# Substitutions in a minibinder against an HK97-gp10 family protein

The target, a putative phage morphogenesis protein of the HK97-gp10 family from Senegalimassilia anaerobia: MTVIVNEDNSDEWGRLFESSLRRALEEVGQVAEGYAKRLCPVDTGRLRNSITHVTGYGAKAVYIGTNVEYARYVEMGTSRHKEQPYLRPAAQNHIGQYRAIIENELRNG

The starting binder, 75 residues long: MRSALFFWVAIRFGGGEGLQAKEVSRENLSPAEYRRVVREMVEEARRRAEEDPDFQDFLEALEEELEELEEEEEE

The predicted pose of the binder on its target:
């Protein structure tokens, strides 16, 4: 259908926009990581403490996640345990806030 | 090792259709898209590993996976 992307390209904003966008993505990452940690089931704190974020300027994205091997089973559940989502809600349920963070940083730049 | 990214979700900003929360996995992303994400994460992990040794294991796993992904692209 319609290709998203690049509707906000402006040469006047190119360099300042990049710097501001990088800062905005980092702030979104910190906030999203915080939400994920607050939602994470807390037995020993190992899973919660492993949650982190990585920014991707080129993709205009923030990645939140963890390298604990059982993390997916906690989120999605197994035959023995009900799902307890923490990463997907952190990403999905606060999109308005993340958009506001981006807009605020770009305005202050 | 098949994947270094045990459980990650992308929040993508770009274009006018809004934000998407999408699992970062070979099952949910095209091969090119997945490789691009892994490459970006390696770049960021390298910066952090210089200051935070906890990222070294993460970086090593990502670098190994990126090498395998680029071999797949080679042919």
């Amino acid at each position: 259908m319609t290709v998203i992307v690049n509707e906000d390209n402006s040469d006047e904003w190119g360099r300042l926009f990049e710097s501001s966008l990088r800062r905005a993505l980092e702030e979104v990452g910190q906030v999203a990581e915080g939400y994920a940690k607050r939602l994470c089931p807390v037995d020993t704190g190992r899973l919660r403490n492993s949650i982190t974020h990585v920014t991707g300027y080129g993709a205009k994205a923030v990645y939140i996640g963890t390298n604990v091997e059982y993390a997916r089973y906690v989120e999605m559940g197994t035959s023995r345990h009900k799902e307890q989502p923490y990463l997907r809600p952190a990403a999905q349920n606060h999109i308005g806030q993340y958009r506001a963070i981006i807009e605020n940083e770009l305005r202050n730049g | 090792m098949r994947s270094a990214l045990f459980f990650w979700v992308a929040i993508r900003f770009g274009g006018g259709e809004g934000l998407q929360a999408k699992e970062v996995s070979r099952e949910n992303l095209s091969p090119a898209e997945y490789r691009r994400v892994v490459r970006e994460m390696v770049e960021e992990a390298r910066r952090r590993a210089e200051e935070d040794p906890d990222f070294q294991d993460f970086l090593e796993a990502l670098e190994e996976e990126l090498e395998e992904l680029e071999e797949e692209e080679e042919e």

The site combines a sheet, which includes target V54 and Y63, with helices bearing R72, L87, A91 and Y98. The binder's first strand pairs with target V62, I64 and T66, while its first helix lies across the sheet.

All structures and effects on binding described here come from computation, not experiment. Substitutions always name binder residues, and each variant is compared with the template, the best design up to that point.

## F6Q/R48Y/F58S

Binder F6 rests against target N67, V68 and E69, R48 hydrogen-bonds to the backbone of target H53, and F58 touches target N67. What happens when all three change?

The variant is predicted to weaken binding. It cannot be placed reliably on the target, so its contacts offer no explanation.

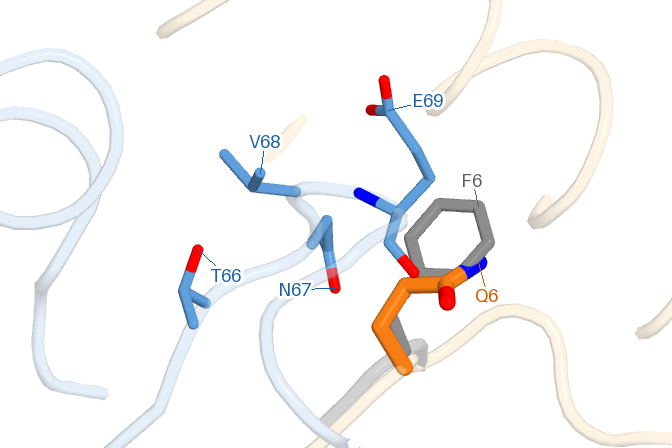
F6Q near target T66, N67, V68 and E69, with the old side chain gray, the new one orange and target residues blue. Throughout, dashed lines are the polar contacts of just the one model drawn; only those that persist from model to model count as bonds in the text.

## I11N/A21K/E40N

Binder I11 contacts target A91 and Y98, A21 meets target A91 and Q92, and E40 hydrogen-bonds to target G58, A59 and Y63. How does this set fare?

It is expected to reduce affinity sharply, and no dependable binding arrangement emerges. Polar groups may suit the surface around target A91 poorly, but no substitution is tested alone.

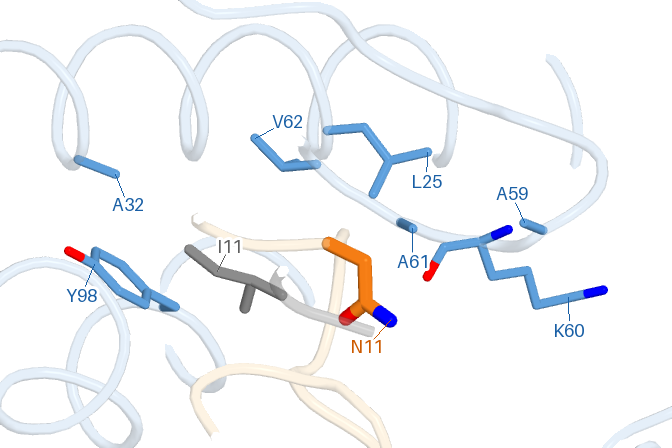
I11N, overlaid on the earlier design's pose, with target residues including V62 and Y98.

## F7R/F58S

Binder F7 sits among target A71, R72, E75, M76 and L87, and F58 touches target N67. What follows from replacing both rings?

Predicted binding is essentially unchanged, and the template stays. Binder R7 keeps the backbone bond to target T66 and forms a salt bridge with E75, perhaps offset by the nearby positive R72 and R88. Binder S58 only grazes the target.

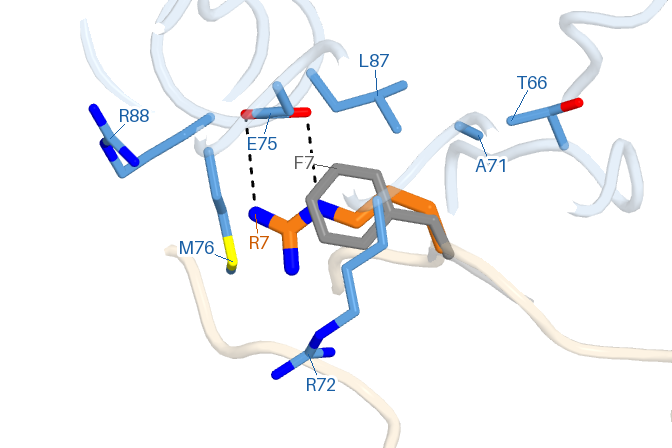
F7R amid target R72, E75, M76, L87 and R88.

## F6I/E23K

Binder F6 lies along target N67 to E69, and E23 forms a salt bridge with target R72. What does this pair do?

It underperforms in silico. Binder I6 just brushes target T66, K23 just brushes target M76, and W8 loses its hold on target T66. The lost ring contacts and the broken salt bridge could both contribute.

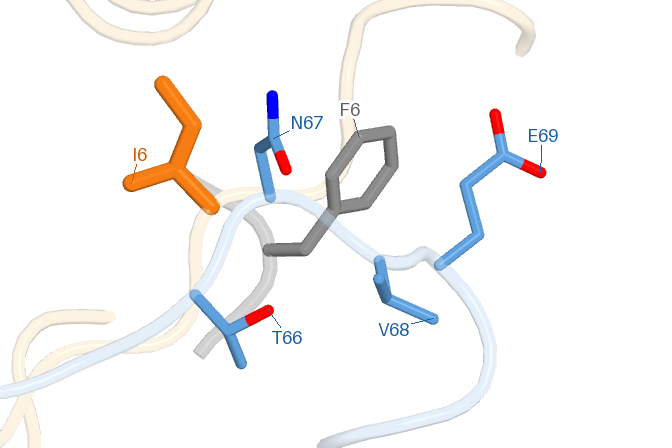
F6I beside target T66, N67, V68 and E69.

## W8F/V9W/E40D

Binder W8 spreads over the target sheet and hydrogen-bonds to T66 and N67. Binder V9 offers only a backbone bond to target I64, and E40 bonds to target G58, A59 and Y63. What is the net effect?

The variant is predicted to improve binding and becomes the template. Binder W9 keeps the backbone bond and reaches target L87, R88, A91 and Q92. Binder F8 still covers target Y63 to T66, and D40 retains the bond to target Y63. The surface buried by the large new ring plausibly outweighs the lost contacts, though the three changes are not separated.

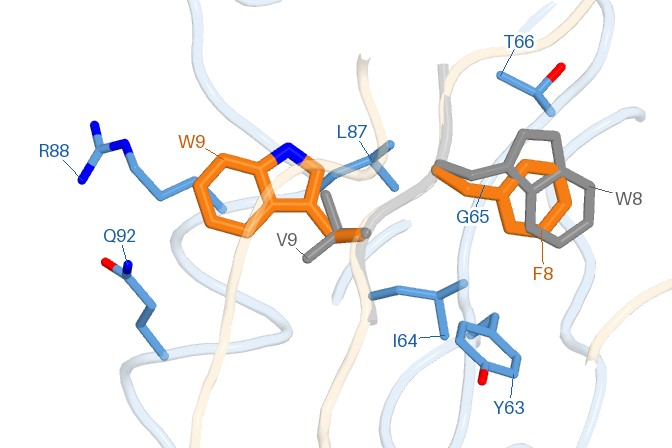
W8F and V9W with target Y63 to T66, L87, R88 and Q92.

## R47Y/R48H

Binder R47 sits near the like-charged target R22, while R48 bonds to the backbone of target H53. How does exchanging both arginines affect binding?

It is predicted to diminish binding. Binder Y47 finds no lasting partner, and H48 bonds to target T55 instead. Losing the H53 bond may cost more than relieving the repulsion gains.

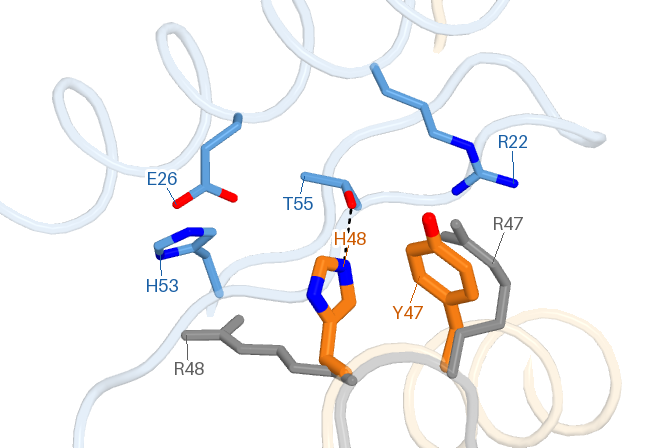
R47Y and R48H near target R22, E26, H53 and T55.

## E23N/D40L/F58Q

In the template, binder E23 pairs with target R72, D40 bonds to target Y63, and F58 touches target V54. What comes of these replacements?

Binding is predicted to be impaired. Binder N23 makes no stable contact, L40 touches target Y63 without a hydrogen bond, and Q58 meets target N67. The bond from binder R48 to target H53 also disappears, so several lost polar links may share the blame.

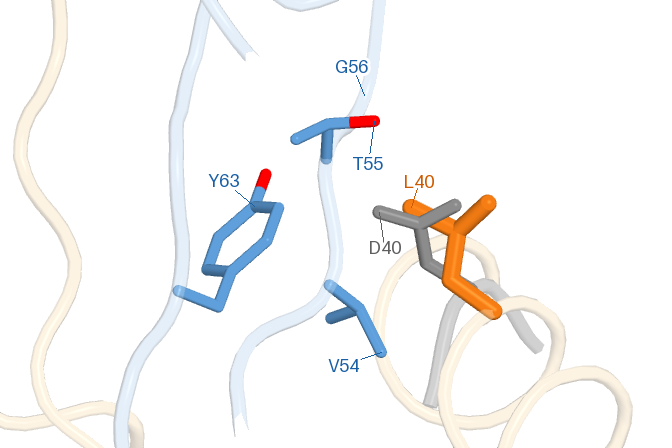
D40L near target V54, T55, G56 and Y63, with the old binder overlaid on the new pose.

## L19R/R48E

Binder L19 leans on target I95, and R48 bonds to target H53. What do these changes in charge bring?

They are expected to reduce affinity. Binder R19 still reaches target I95, but E48 has no persistent contact. Glutamate cannot donate a hydrogen bond as arginine does, which may explain part of the loss.

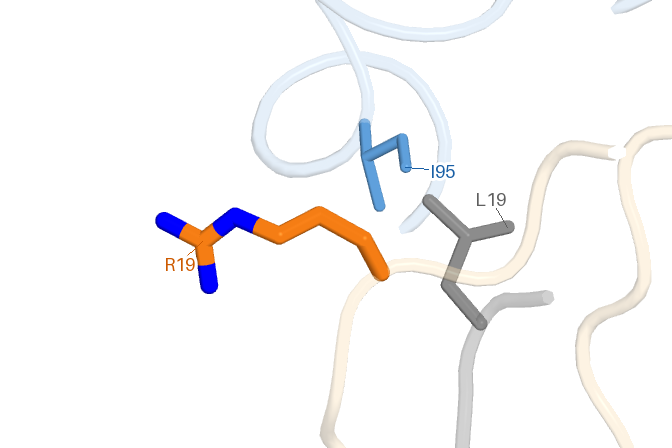
L19R beside target I95, with the old binder overlaid on the new pose.

## W9F/E44R

Binder W9 contacts target L87, R88, A91 and Q92. Binder E44 touches target V54 and T55 and forms a salt bridge with R22. How does this variant compare?

It is predicted to weaken binding. The smaller F9 no longer reaches target Q92, R44 gives up the salt bridge, and binder R48 loses target H53. Either substitution could be responsible.

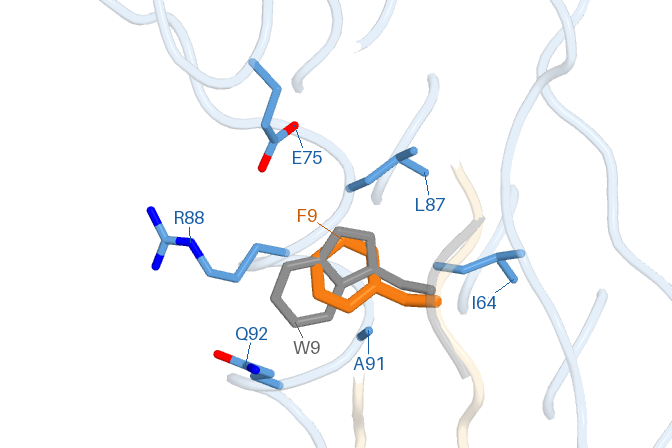
W9F with target I64, E75, L87, R88, A91 and Q92.

## R48K

Binder R48 bonds to the backbone of target H53. What does lysine do in its place?

Predicted affinity stays about level, and the template is kept. Binder K48 preserves that bond and adds another to H53, suggesting that either long, positive donor can serve here.

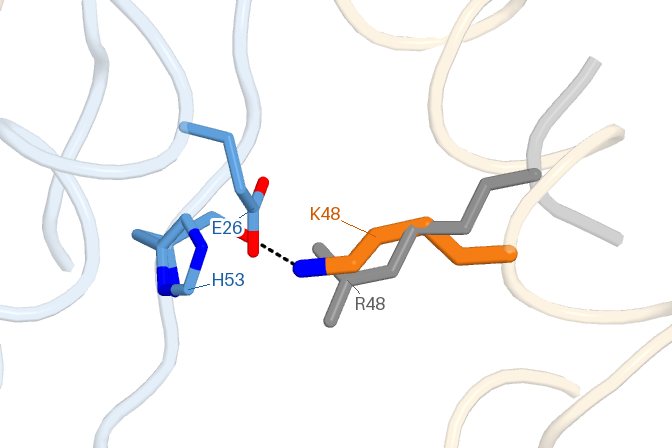
R48K near target E26 and H53.

## L19I/V37A

Binder L19 touches target I95, and V37 touches target Y63. What results from these two nonpolar swaps?

The variant outperforms the template in silico and replaces it. Binder I19 contacts both target I95 and R99, while A37 still meets target Y63. Binder D40, M41 and R48 gain contacts with target G56, V54 and T52, respectively. Alanine may let the helix settle closer, though the gain could also come from isoleucine.

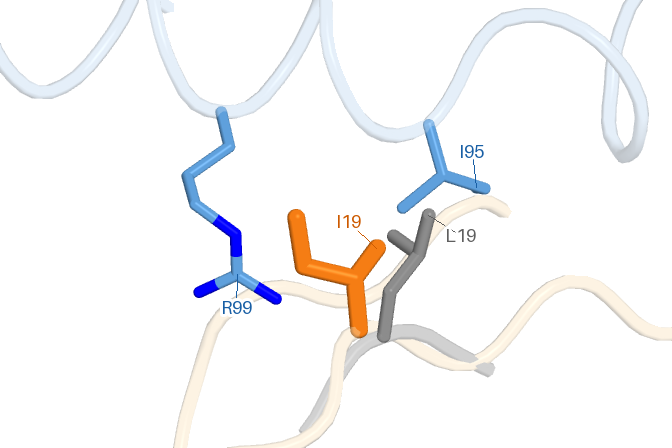
L19I beside target I95 and R99.

## M41R/R48K

Binder M41 lies against target V54 and Y63, and R48 now bonds to target T52 and H53. What happens when both are replaced?

The pair is predicted to impair binding severely. Binder R41 keeps target V54 but loses Y63, and K48 has no steady partner. Since R48K alone was neutral on the previous template, the likelier cause is a charge placed on this hydrophobic patch.

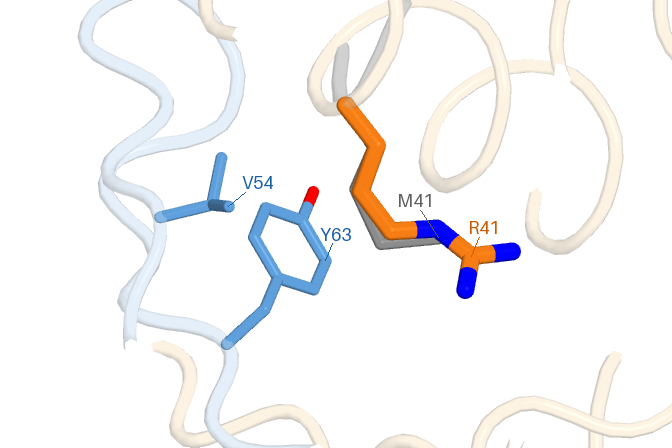
M41R with target V54 and Y63.

## R12D

Binder R12 only skims target K60 and A61. What does reversing its charge do?

Predicted binding hardly moves, so the template stands. Binder D12 likewise skims target A59 to A61, probably too loosely for its charge to matter.

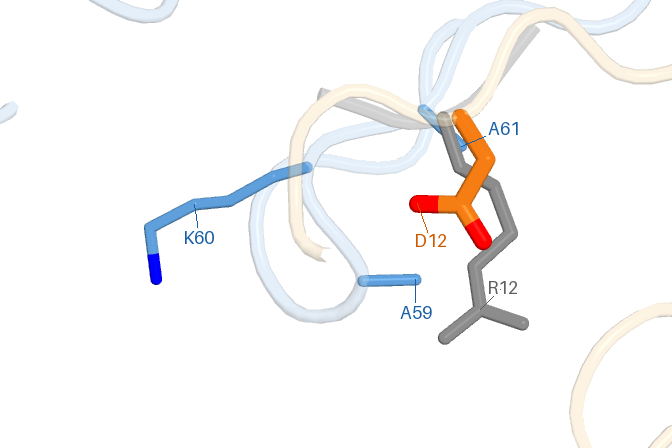
R12D near target A59, K60 and A61.

## V24R

Binder V24, in a loop, rests against target Y63. How does arginine fare here?

It is expected to reduce affinity greatly, and the complex can no longer be modelled with confidence. A long, charged side chain probably does not fit where valine meets the tyrosine ring.

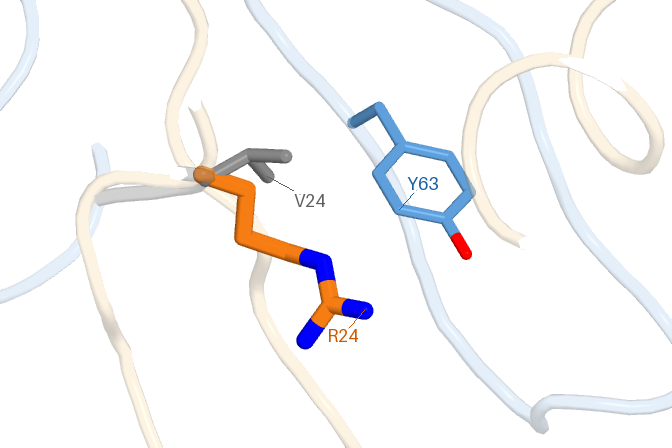
V24R beside target Y63.

## L5F/A37S/E44R

Binder L5 grazes target N67, A37 touches target Y63, and E44 touches target V54. What is their combined effect when substituted?

The variant underperforms in silico. Binder F5 gains target E69, but S37 nearly loses target Y63, and R44 sits near the positive target R22. Both variants containing E44R fall behind, which fits an unfavorable charge there without isolating it.

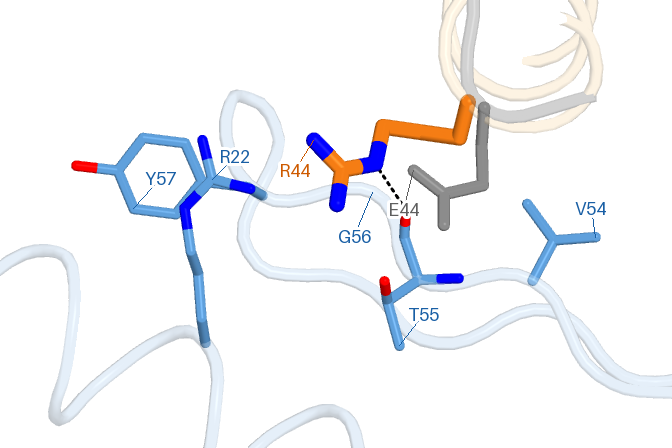
E44R with target R22, V54, T55, G56 and Y57.

## L62F

Binder L62, on the second helix, has no consistent contact with the target. What does phenylalanine change?

This substitution is predicted to strengthen binding greatly and gives the new template. Binder F62 reaches target V54, and binder F58 gains target T52 and T66, although R48 loses its bond to target T52. The larger ring likely fills a gap and helps seat this helix on the sheet.

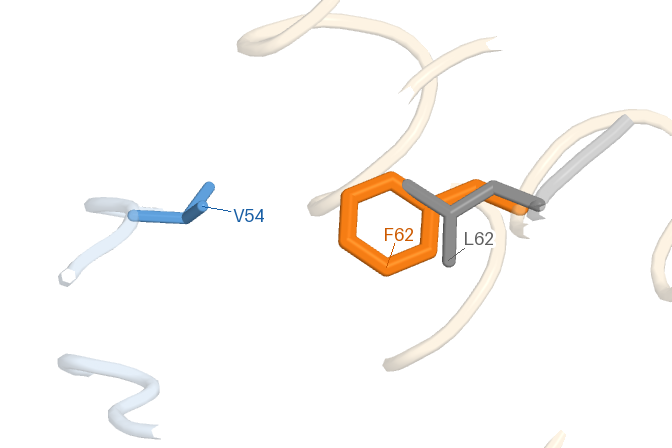
L62F beside target V54.

## What the target asks of a binder

The best design carries W8F/V9W/L19I/V37A/E40D/L62F: MRSALFFFWAIRFGGGEGIQAKEVSRENLSPAEYRRAVRDMVEEARRRAEEDPDFQDFLEAFEEELEELEEEEEE

Its interface is modelled confidently, and it is predicted to bind far better than the starting design.

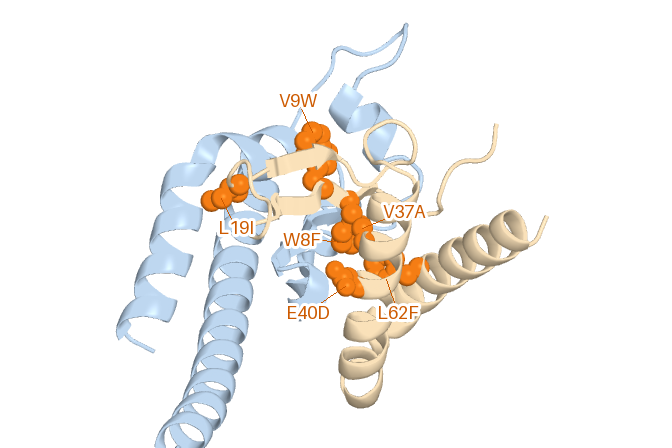
The final complex, with the target pale blue, the binder pale orange and side chains that differ from the start as orange spheres.

The predictions favor a binder strand that pairs with target V62, I64 and T66 and carries large hydrophobic side chains. Binder F8 covers the sheet, W9 spans target L87 to Q92, and I11 and F13 meet target Y98, with I19 nearby on target I95. Position 7 appears to accept arginine as well as phenylalanine, and position 12 tolerates either charge.

On the sheet, the predictions favor nonpolar cover for target Y63 and V54: compact residues at binder positions 24 and 37, methionine at 41, and aromatic rings on the second helix. Phenylalanine at 62 gives the clearest single gain. The best design also keeps polar links from binder E23 to target R72, D40 to target Y63, and R48 to target H53.

The clearest thing to avoid is arginine at binder position 24, followed by arginine at 41. With less certainty, because the changes came in groups, the predictions also disfavor a positive charge at 44, polar residues at 11 and 21, and the loss of F6, E23 or a long hydrogen-bond donor at 48.